# Shaping a minibinder against YaeQ

The target is the protein YaeQ, with this sequence: MAPNATIFKALLHIADVDRHYYDDHTVTLARHPSETDERMMVRLLAFAFHAHETLLFGRGLSAEAEPALWQKDLTGLIELWIEVGLPDEKALRQACGRAQQVCVYSYGGRAADQWWKENVAALERLKNLTVMNLSPEGSRALAGLAQRNMELHCTIQDGQLLIGDGTNAVQIEMVRWKEAVREK

Its binding site lies across several beta strands and their adjoining loops, mixing nonpolar patches with polar and acidic side chains.

The starting binder has 65 residues and meets the site with two helices: MSKETIKYIKMLEKILKMIKYHAEEKAKTGSKEDKKDYKRYIDKLQEAFAKVARQLEKAIKKDLQ

Structure prediction before any mutation:
Amino acid sequence: MAPNATIFKALLHIADVDRHYYDDHTVTLARHPSETDERMMVRLLAFAFHAHETLLFGRGLSAEAEPALWQKDLTGLIELWIEVGLPDEKALRQACGRAQQVCVYSYGGRAADQWWKENVAALERLKNLTVMNLSPEGSRALAGLAQRNMELHCTIQDGQLLIGDGTNAVQIEMVRWKEAVREK
Amino acid sequence: MSKETIKYIKMLEKILKMIKYHAEEKAKTGSKEDKKDYKRYIDKLQEAFAKVARQLEKAIKKDLQ
Repeated sequence: MAPNATIFKALLHIADVDRHYYDDHTVTLARHPSETDERMMVRLLAFAFHAHETLLFGRGLSAEAEPALWQKDLTGLIELWIEVGLPDEKALRQACGRAQQVCVYSYGGRAADQWWKENVAALERLKNLTVMNLSPEGSRALAGLAQRNMELHCTIQDGQLLIGDGTNAVQIEMVRWKEAVREK
Repeated sequence: MSKETIKYIKMLEKILKMIKYHAEEKAKTGSKEDKKDYKRYIDKLQEAFAKVARQLEKAIKKDLQ
């Protein structure tokens, strides 16, 4: 855990109808001084979409070679590499060579639109890459749920998330800009 | 009781808790859009419950053989 990070804790009650996955996860998030609540909560959203006992948050800004989240099998093979934000094309090419599957959770409105426009031609060639984009309303509303101790109910249906803390609830709208090619 | 049967029981428990949560949240909101979203999620969770319940029944029958 990096020095000066602020520690957030979340109990996630996950009902993922798409994957038939129904379980609870208690997670700890280290938010570095340069990380926004918005980015941290998008990392948490990505965790909910891919929830698994072996899914881990990377060490964030203190380990630049690590993704935002990743999942490895028992042999150390990287099954899933998750990026949050607007990674450059070279970084994504390298991740796609290292991991079986790579997912990007982009956000930021116009900046994300420009990033996609600039990179779509190169990124479309990456067969194991999925790219999602959160609406700016969604990522900002998600940021509004951030508290040092959270209990969140996450329901996933048709690739979309409803997330609530018992007082506020947010429907997160996402668009799939790219799908991975299905292979053996 | 087999591990498979226990797994389905736990899944049903989680689905029921989520249905209850969304039903309570739906009752609290005055927003027509929110009520519509909650109803959609509740409907899907009820379908999921029925599906898992059928799997539990099959698992119980195997345990009893």

All structures and binding changes here come from computer prediction, not laboratory measurement. Each design is compared with the working design, the best so far, which is initially the starting binder.

## The central strands, the Gly166 loop and the periphery

Problem: Binder His22 hydrogen-bonds to target Thr155 and rests against Leu162. Where does a design with serine in place of His22 stand in predicted binding?

Solution: Far behind the working design. No reliable binding arrangement emerges, perhaps because serine is too short to reach Thr155 and cover Leu162.

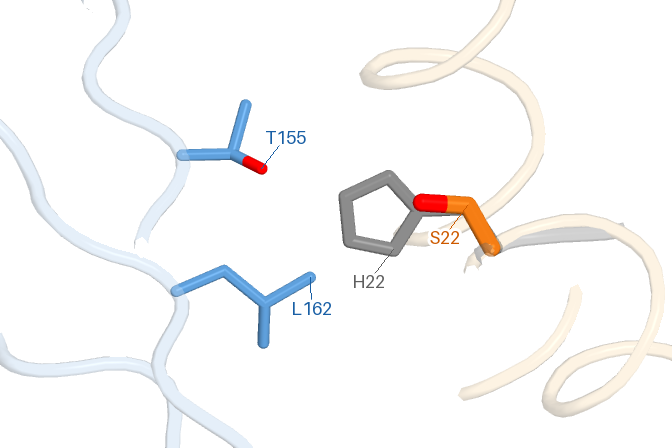
Serine in place of His22, overlaid on the earlier pose near target Thr155 and Leu162, with the old side chain gray, the new one orange and target residues blue. In every panel, a dashed line is a polar contact in that particular model; the text counts only contacts that most of the models share.

Problem: Binder Gln55, on the second helix, has no lasting target contact. Would glutamate in place of Gln55 compromise the binder's hold?

Solution: Unlikely; the predicted hold stays about the same. Glutamate finds no steady partner either, and Gln55 remains.

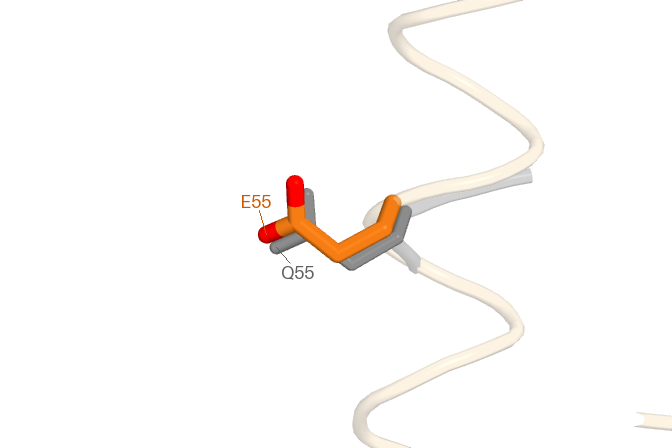
Glutamate in place of Gln55, with no target residue near enough to draw.

Problem: Binder Tyr21 lies against target His153 and Gly166 and hydrogen-bonds to the Gly166 backbone. What does arginine in place of Tyr21 do to binding?

Solution: It greatly weakens predicted binding, leaving the binder's placement uncertain. Arginine can donate hydrogen bonds, but its flexible, charged chain probably substitutes poorly for an aromatic ring.

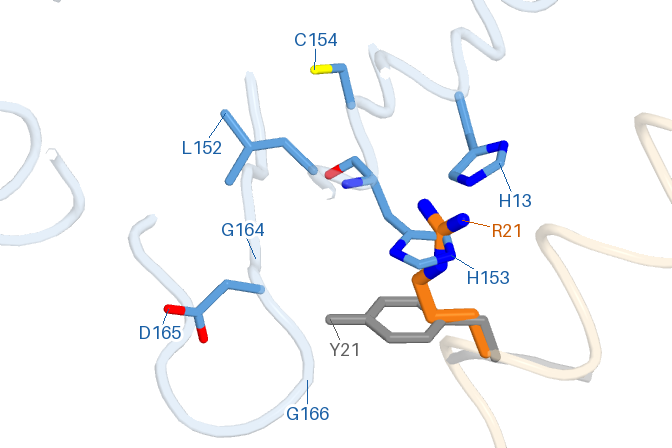
Arginine in place of Tyr21, overlaid on the earlier pose near target His153 and Gly166.

Problem: Does serine in place of Tyr21, the binder's contact with target His153 and Gly166, improve binding?

Solution: No, predicted binding is much worse, and the binder finds no convincing position. Serine retains a hydroxyl but presumably lacks the reach and packing surface that the ring supplies.

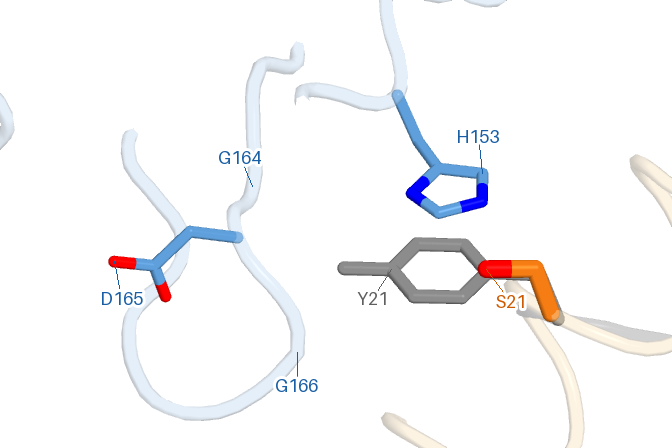
Serine in place of Tyr21, overlaid on the earlier pose near target His153 and Gly166.

Problem: Binder Tyr21 and Glu25 both touch target Gly166. What happens to affinity with asparagine in place of Tyr21 and histidine in place of Glu25?

Solution: Predicted affinity falls sharply, with no dependable complex to inspect. Losing tyrosine could suffice, given the other replacements there, but histidine's share cannot be separated.

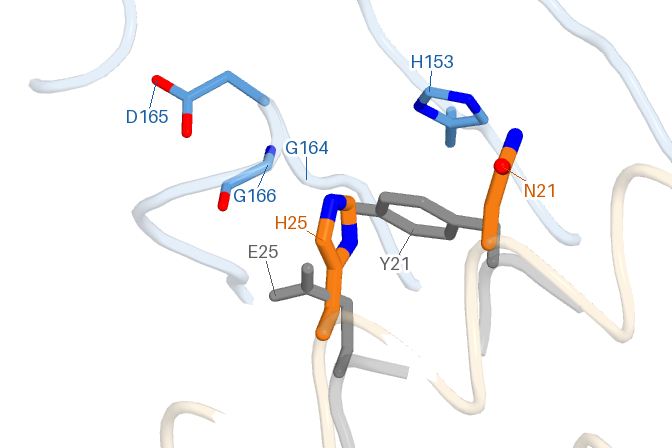
Asparagine in place of Tyr21 and histidine in place of Glu25, overlaid on the earlier pose near target His153 and Gly166.

Problem: Binder Glu25 leans on target Gly166. Where does a design with lysine in place of Glu25 stand?

Solution: Behind the working design in predicted binding. Lysine touches Gly166 and hydrogen-bonds to its backbone, but binder Tyr21 and Lys28 lose their bonds to that backbone. The trade appears unfavorable, and the starting binder remains the working design.

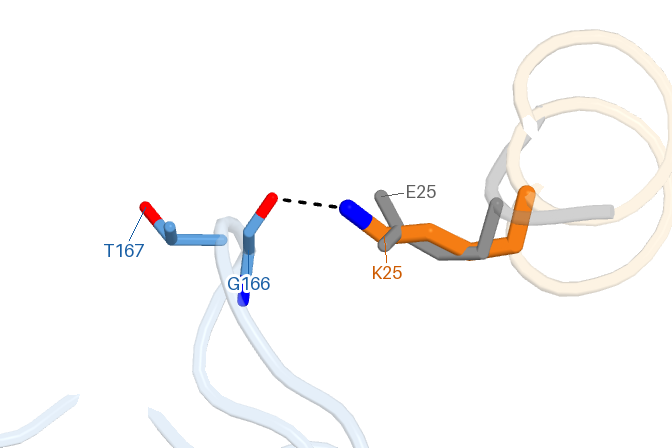
Lysine in place of Glu25, beside target Gly166 and Thr167.

## The Gln157 edge and the binder's far end

Problem: Binder Lys44, on the second helix, rests against target Gln157. Would arginine in place of Lys44 compromise the hold?

Solution: Unlikely; the predicted hold tightens. Arginine keeps the Gln157 contact and adds a salt bridge to target Asp158, probably because its broad, charged tip reaches farther. Arg44 joins the working design.

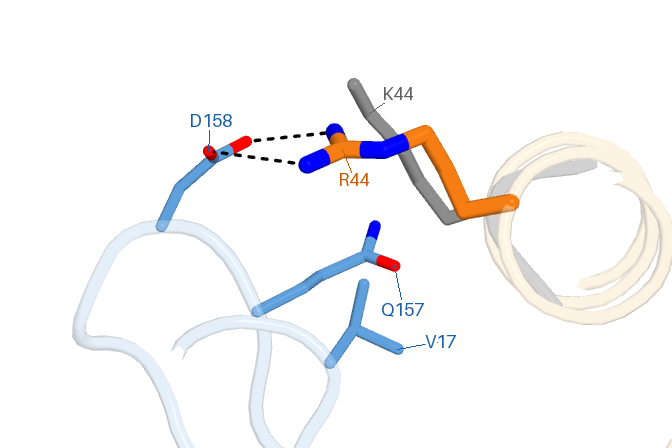
Arginine in place of Lys44, beside target Val17, Gln157 and Asp158.

Problem: With Arg44 present, binder Gln55 still lacks a steady target partner. What does glutamate in place of Gln55 do to binding?

Solution: Nothing notable; predicted binding holds steady. The added charge makes no lasting contact, and the replacement is set aside.

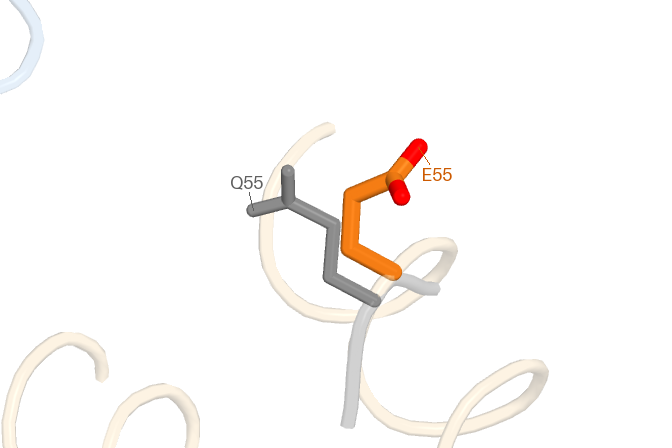
Glutamate in place of Gln55, with no target residue within drawing range.

## Along the first helix

Problem: Binder Met18 nestles against target His13, Ala15 and His153. Does aspartate in place of Met18 improve binding?

Solution: No, it makes predicted binding far worse. The binder shifts, Asp18 hydrogen-bonds to target His20 and Tyr22, and binder Lys14 stops packing against target Asp24. A short, charged side chain probably suits methionine's patch poorly, and the new bonds do not appear to compensate.

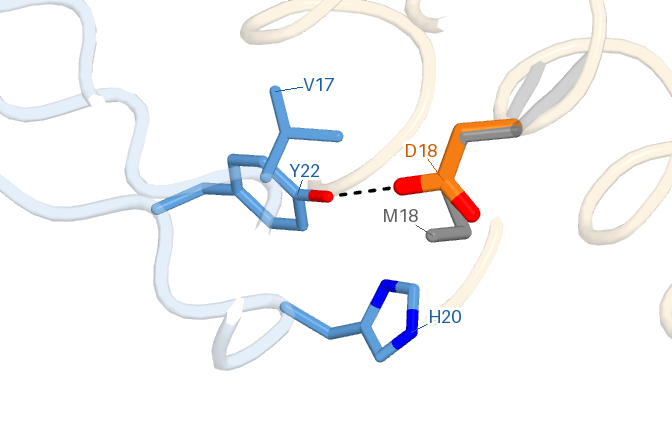
Aspartate in place of Met18 near target Val17, His20 and Tyr22, with the old binder overlaid on the new pose.

Problem: Binder Lys14 lies along target Tyr22 and forms a salt bridge with Asp24. What happens to affinity with tyrosine in place of Lys14?

Solution: Predicted affinity drops steeply, and the binder cannot be placed reliably. Losing the positive charge opposite Asp24 is a likely cause, though the ring's bulk may also matter.

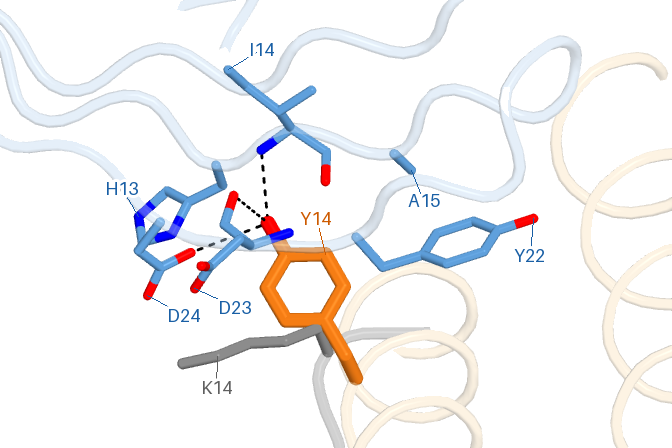
Tyrosine in place of Lys14, near target Tyr22, Asp23 and Asp24.

Problem: In the working design, binder Glu25 now only grazes target Gly166. Where does a design with glutamine in place of Glu25 stand?

Solution: Ahead in predicted binding. Glutamine settles against Gly166 and hydrogen-bonds to its backbone, although binder His22 loses contact with target Leu162. The likely advantage is that an amide can donate a hydrogen bond, which glutamate cannot, while sparing the neighboring bonds lost with lysine. Gln25 is carried forward.

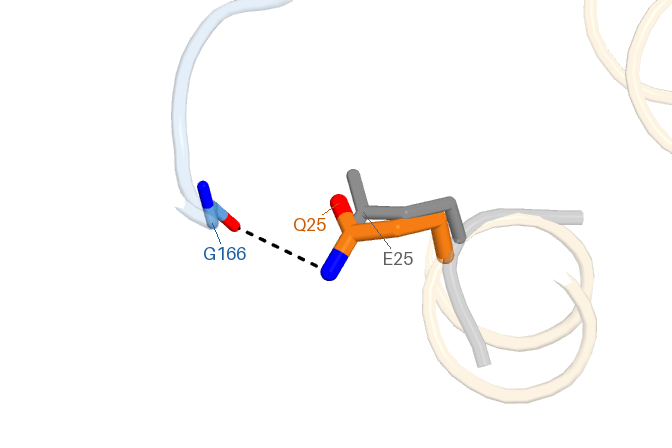
Glutamine in place of Glu25, beside target Gly166.

## Along the second helix

Problem: With Gln25 and Arg44 present, binder Gln55 has no persistent target contact. Would glutamate in place of Gln55 compromise the hold?

Solution: Unlikely; the computed hold is about the same. Glutamate again engages nothing steadily, so the working design keeps Gln55.

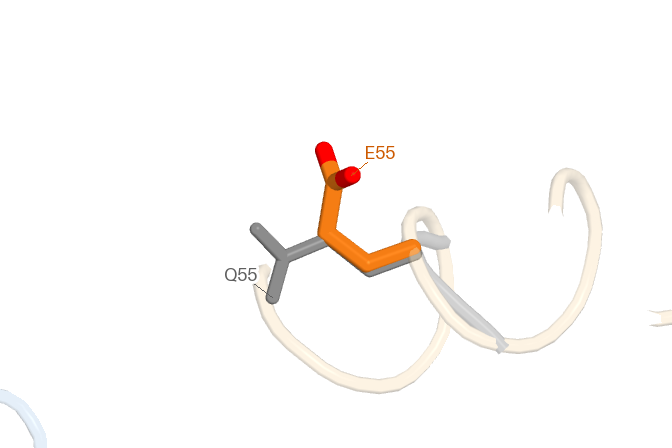
Glutamate in place of Gln55, with no target residue close enough to show.

Problem: Binder Val52 makes no consistent contact with the target. What does threonine in place of Val52 do to binding?

Solution: Nothing notable in the prediction. Threonine hydrogen-bonds to target His20, which also gains a bond from binder Gln55 and contact with Met11, but loses its bond to binder Lys51. These exchanges may roughly cancel, and Val52 stays.

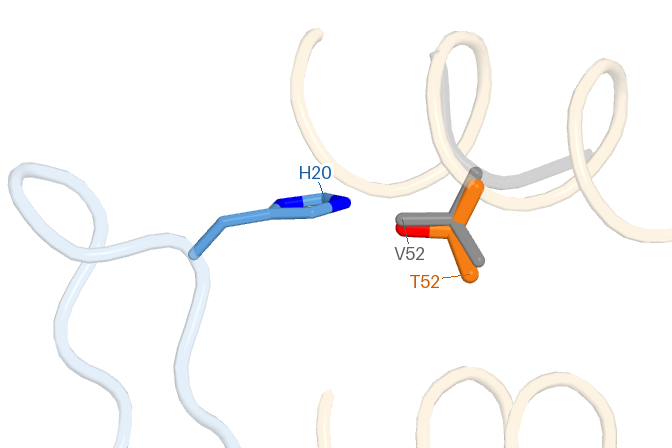
Threonine in place of Val52, beside target His20.

Problem: Neither Asp37 nor Val52 of the binder touches the target steadily. Does methionine in place of Asp37, with threonine in place of Val52, improve binding?

Solution: Yes, predicted binding improves. Met37 covers target Leu162 and Gln171, while Thr52 takes over from binder Lys51 in bonding to target His20. Binder Met11, His22 and Leu45 gain contact with target His20, Leu162 and Thr155, respectively. Since threonine alone is neutral, methionine's nonpolar packing probably supplies the gain. Both replacements enter the working design.

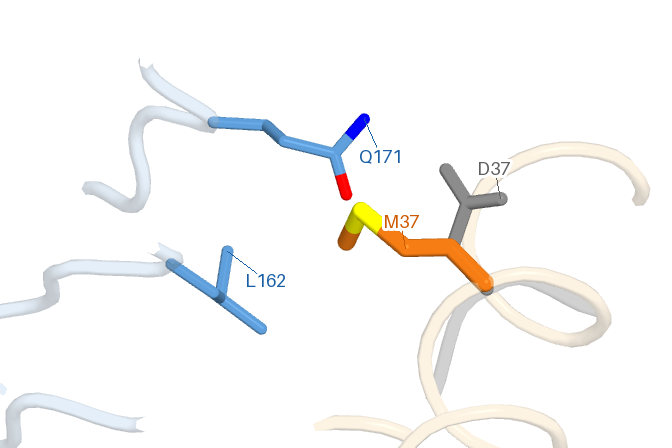
Methionine in place of Asp37, beside target Leu162 and Gln171.

Problem: Binder Arg40 brushes target Gln157 and Gln171, and binder Thr52 bonds to target His20. What happens to affinity with valine in place of each?

Solution: Predicted affinity holds steady. Val40 just skims Gln157, Val52 has no steady partner, and His20 also loses its contact with binder Met11 and its bond to Gln55. These interactions seem to contribute little, though opposing effects could cancel. Neither replacement is kept.

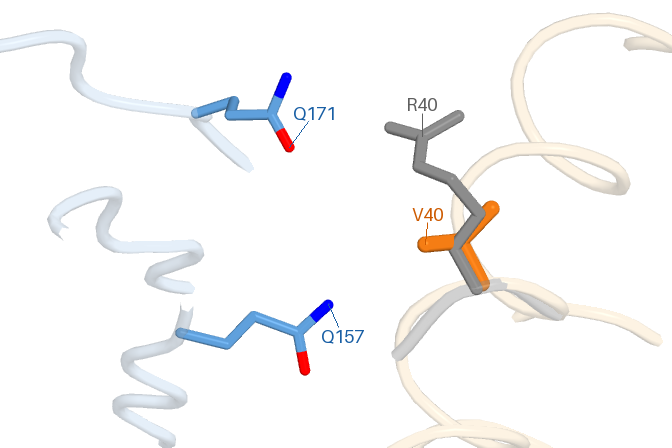
Valine in place of Arg40, beside target Gln157 and Gln171.

Problem: Binder Tyr41 spans target Thr155, Gln157 and Leu162 and hydrogen-bonds to Gln171. Binder Arg44 touches Gln157 and pairs with target Asp158. Where does a design with histidine in place of Tyr41 and glutamate in place of Arg44 stand?

Solution: Behind the working design in predicted binding. His41 retains only Thr155 and Leu162, while Glu44 touches and hydrogen-bonds to Gln157 but forms no salt bridge. Binder His22 and Leu45 also lose their packing against the target. Both the smaller ring and the negative charge near Asp158 may contribute.

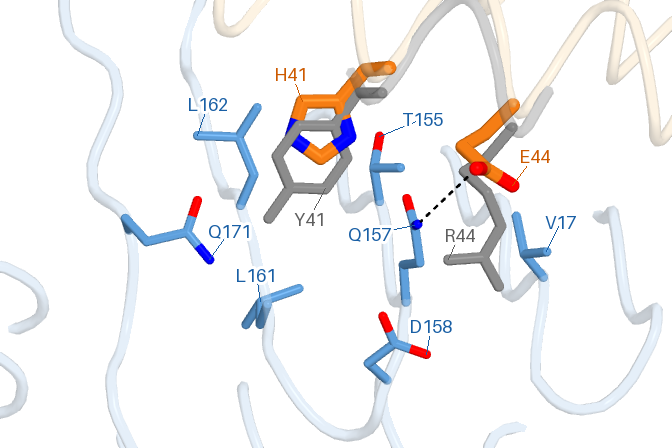
Histidine in place of Tyr41 and glutamate in place of Arg44, near target Thr155, Gln157, Asp158, Leu162 and Gln171.

## The whole interface

The best design carries Gln25, Met37, Arg44 and Thr52. Its interface is confidently modelled, and its predicted binding is far better than the starting binder's.

Its sequence is: MSKETIKYIKMLEKILKMIKYHAEQKAKTGSKEDKKMYKRYIDRLQEAFAKTARQLEKAIKKDLQ

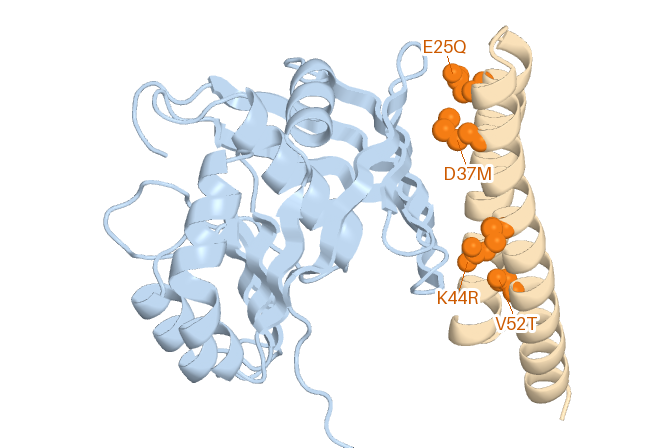
The final complex, with the target pale blue, the binder pale orange and side chains that differ from the start as orange spheres.

On the binder's first helix, the predictions favor a positive Lys14 opposite target Asp24 and a nonpolar Met18 over target His13, Ala15 and His153. They also favor rings that both pack and hydrogen-bond: Tyr21 at target His153 and Gly166, and His22 at target Thr155 and Leu162. A neutral amide at binder position 25 suits the Gly166 backbone.

On the second helix, they favor methionine at position 37 over target Leu162 and arginine at 44 beside target Asp158. Binder Tyr41 looks worth keeping, although it is never replaced alone, while positions 40, 52 and 55 appear tolerant of the replacements tried.

The predictions argue against removing the rings at binder positions 21 and 22, putting an acid at 18, or giving up the positive charges that face the target's aspartates. They also caution against adding a hydrogen bond at the expense of established contacts nearby.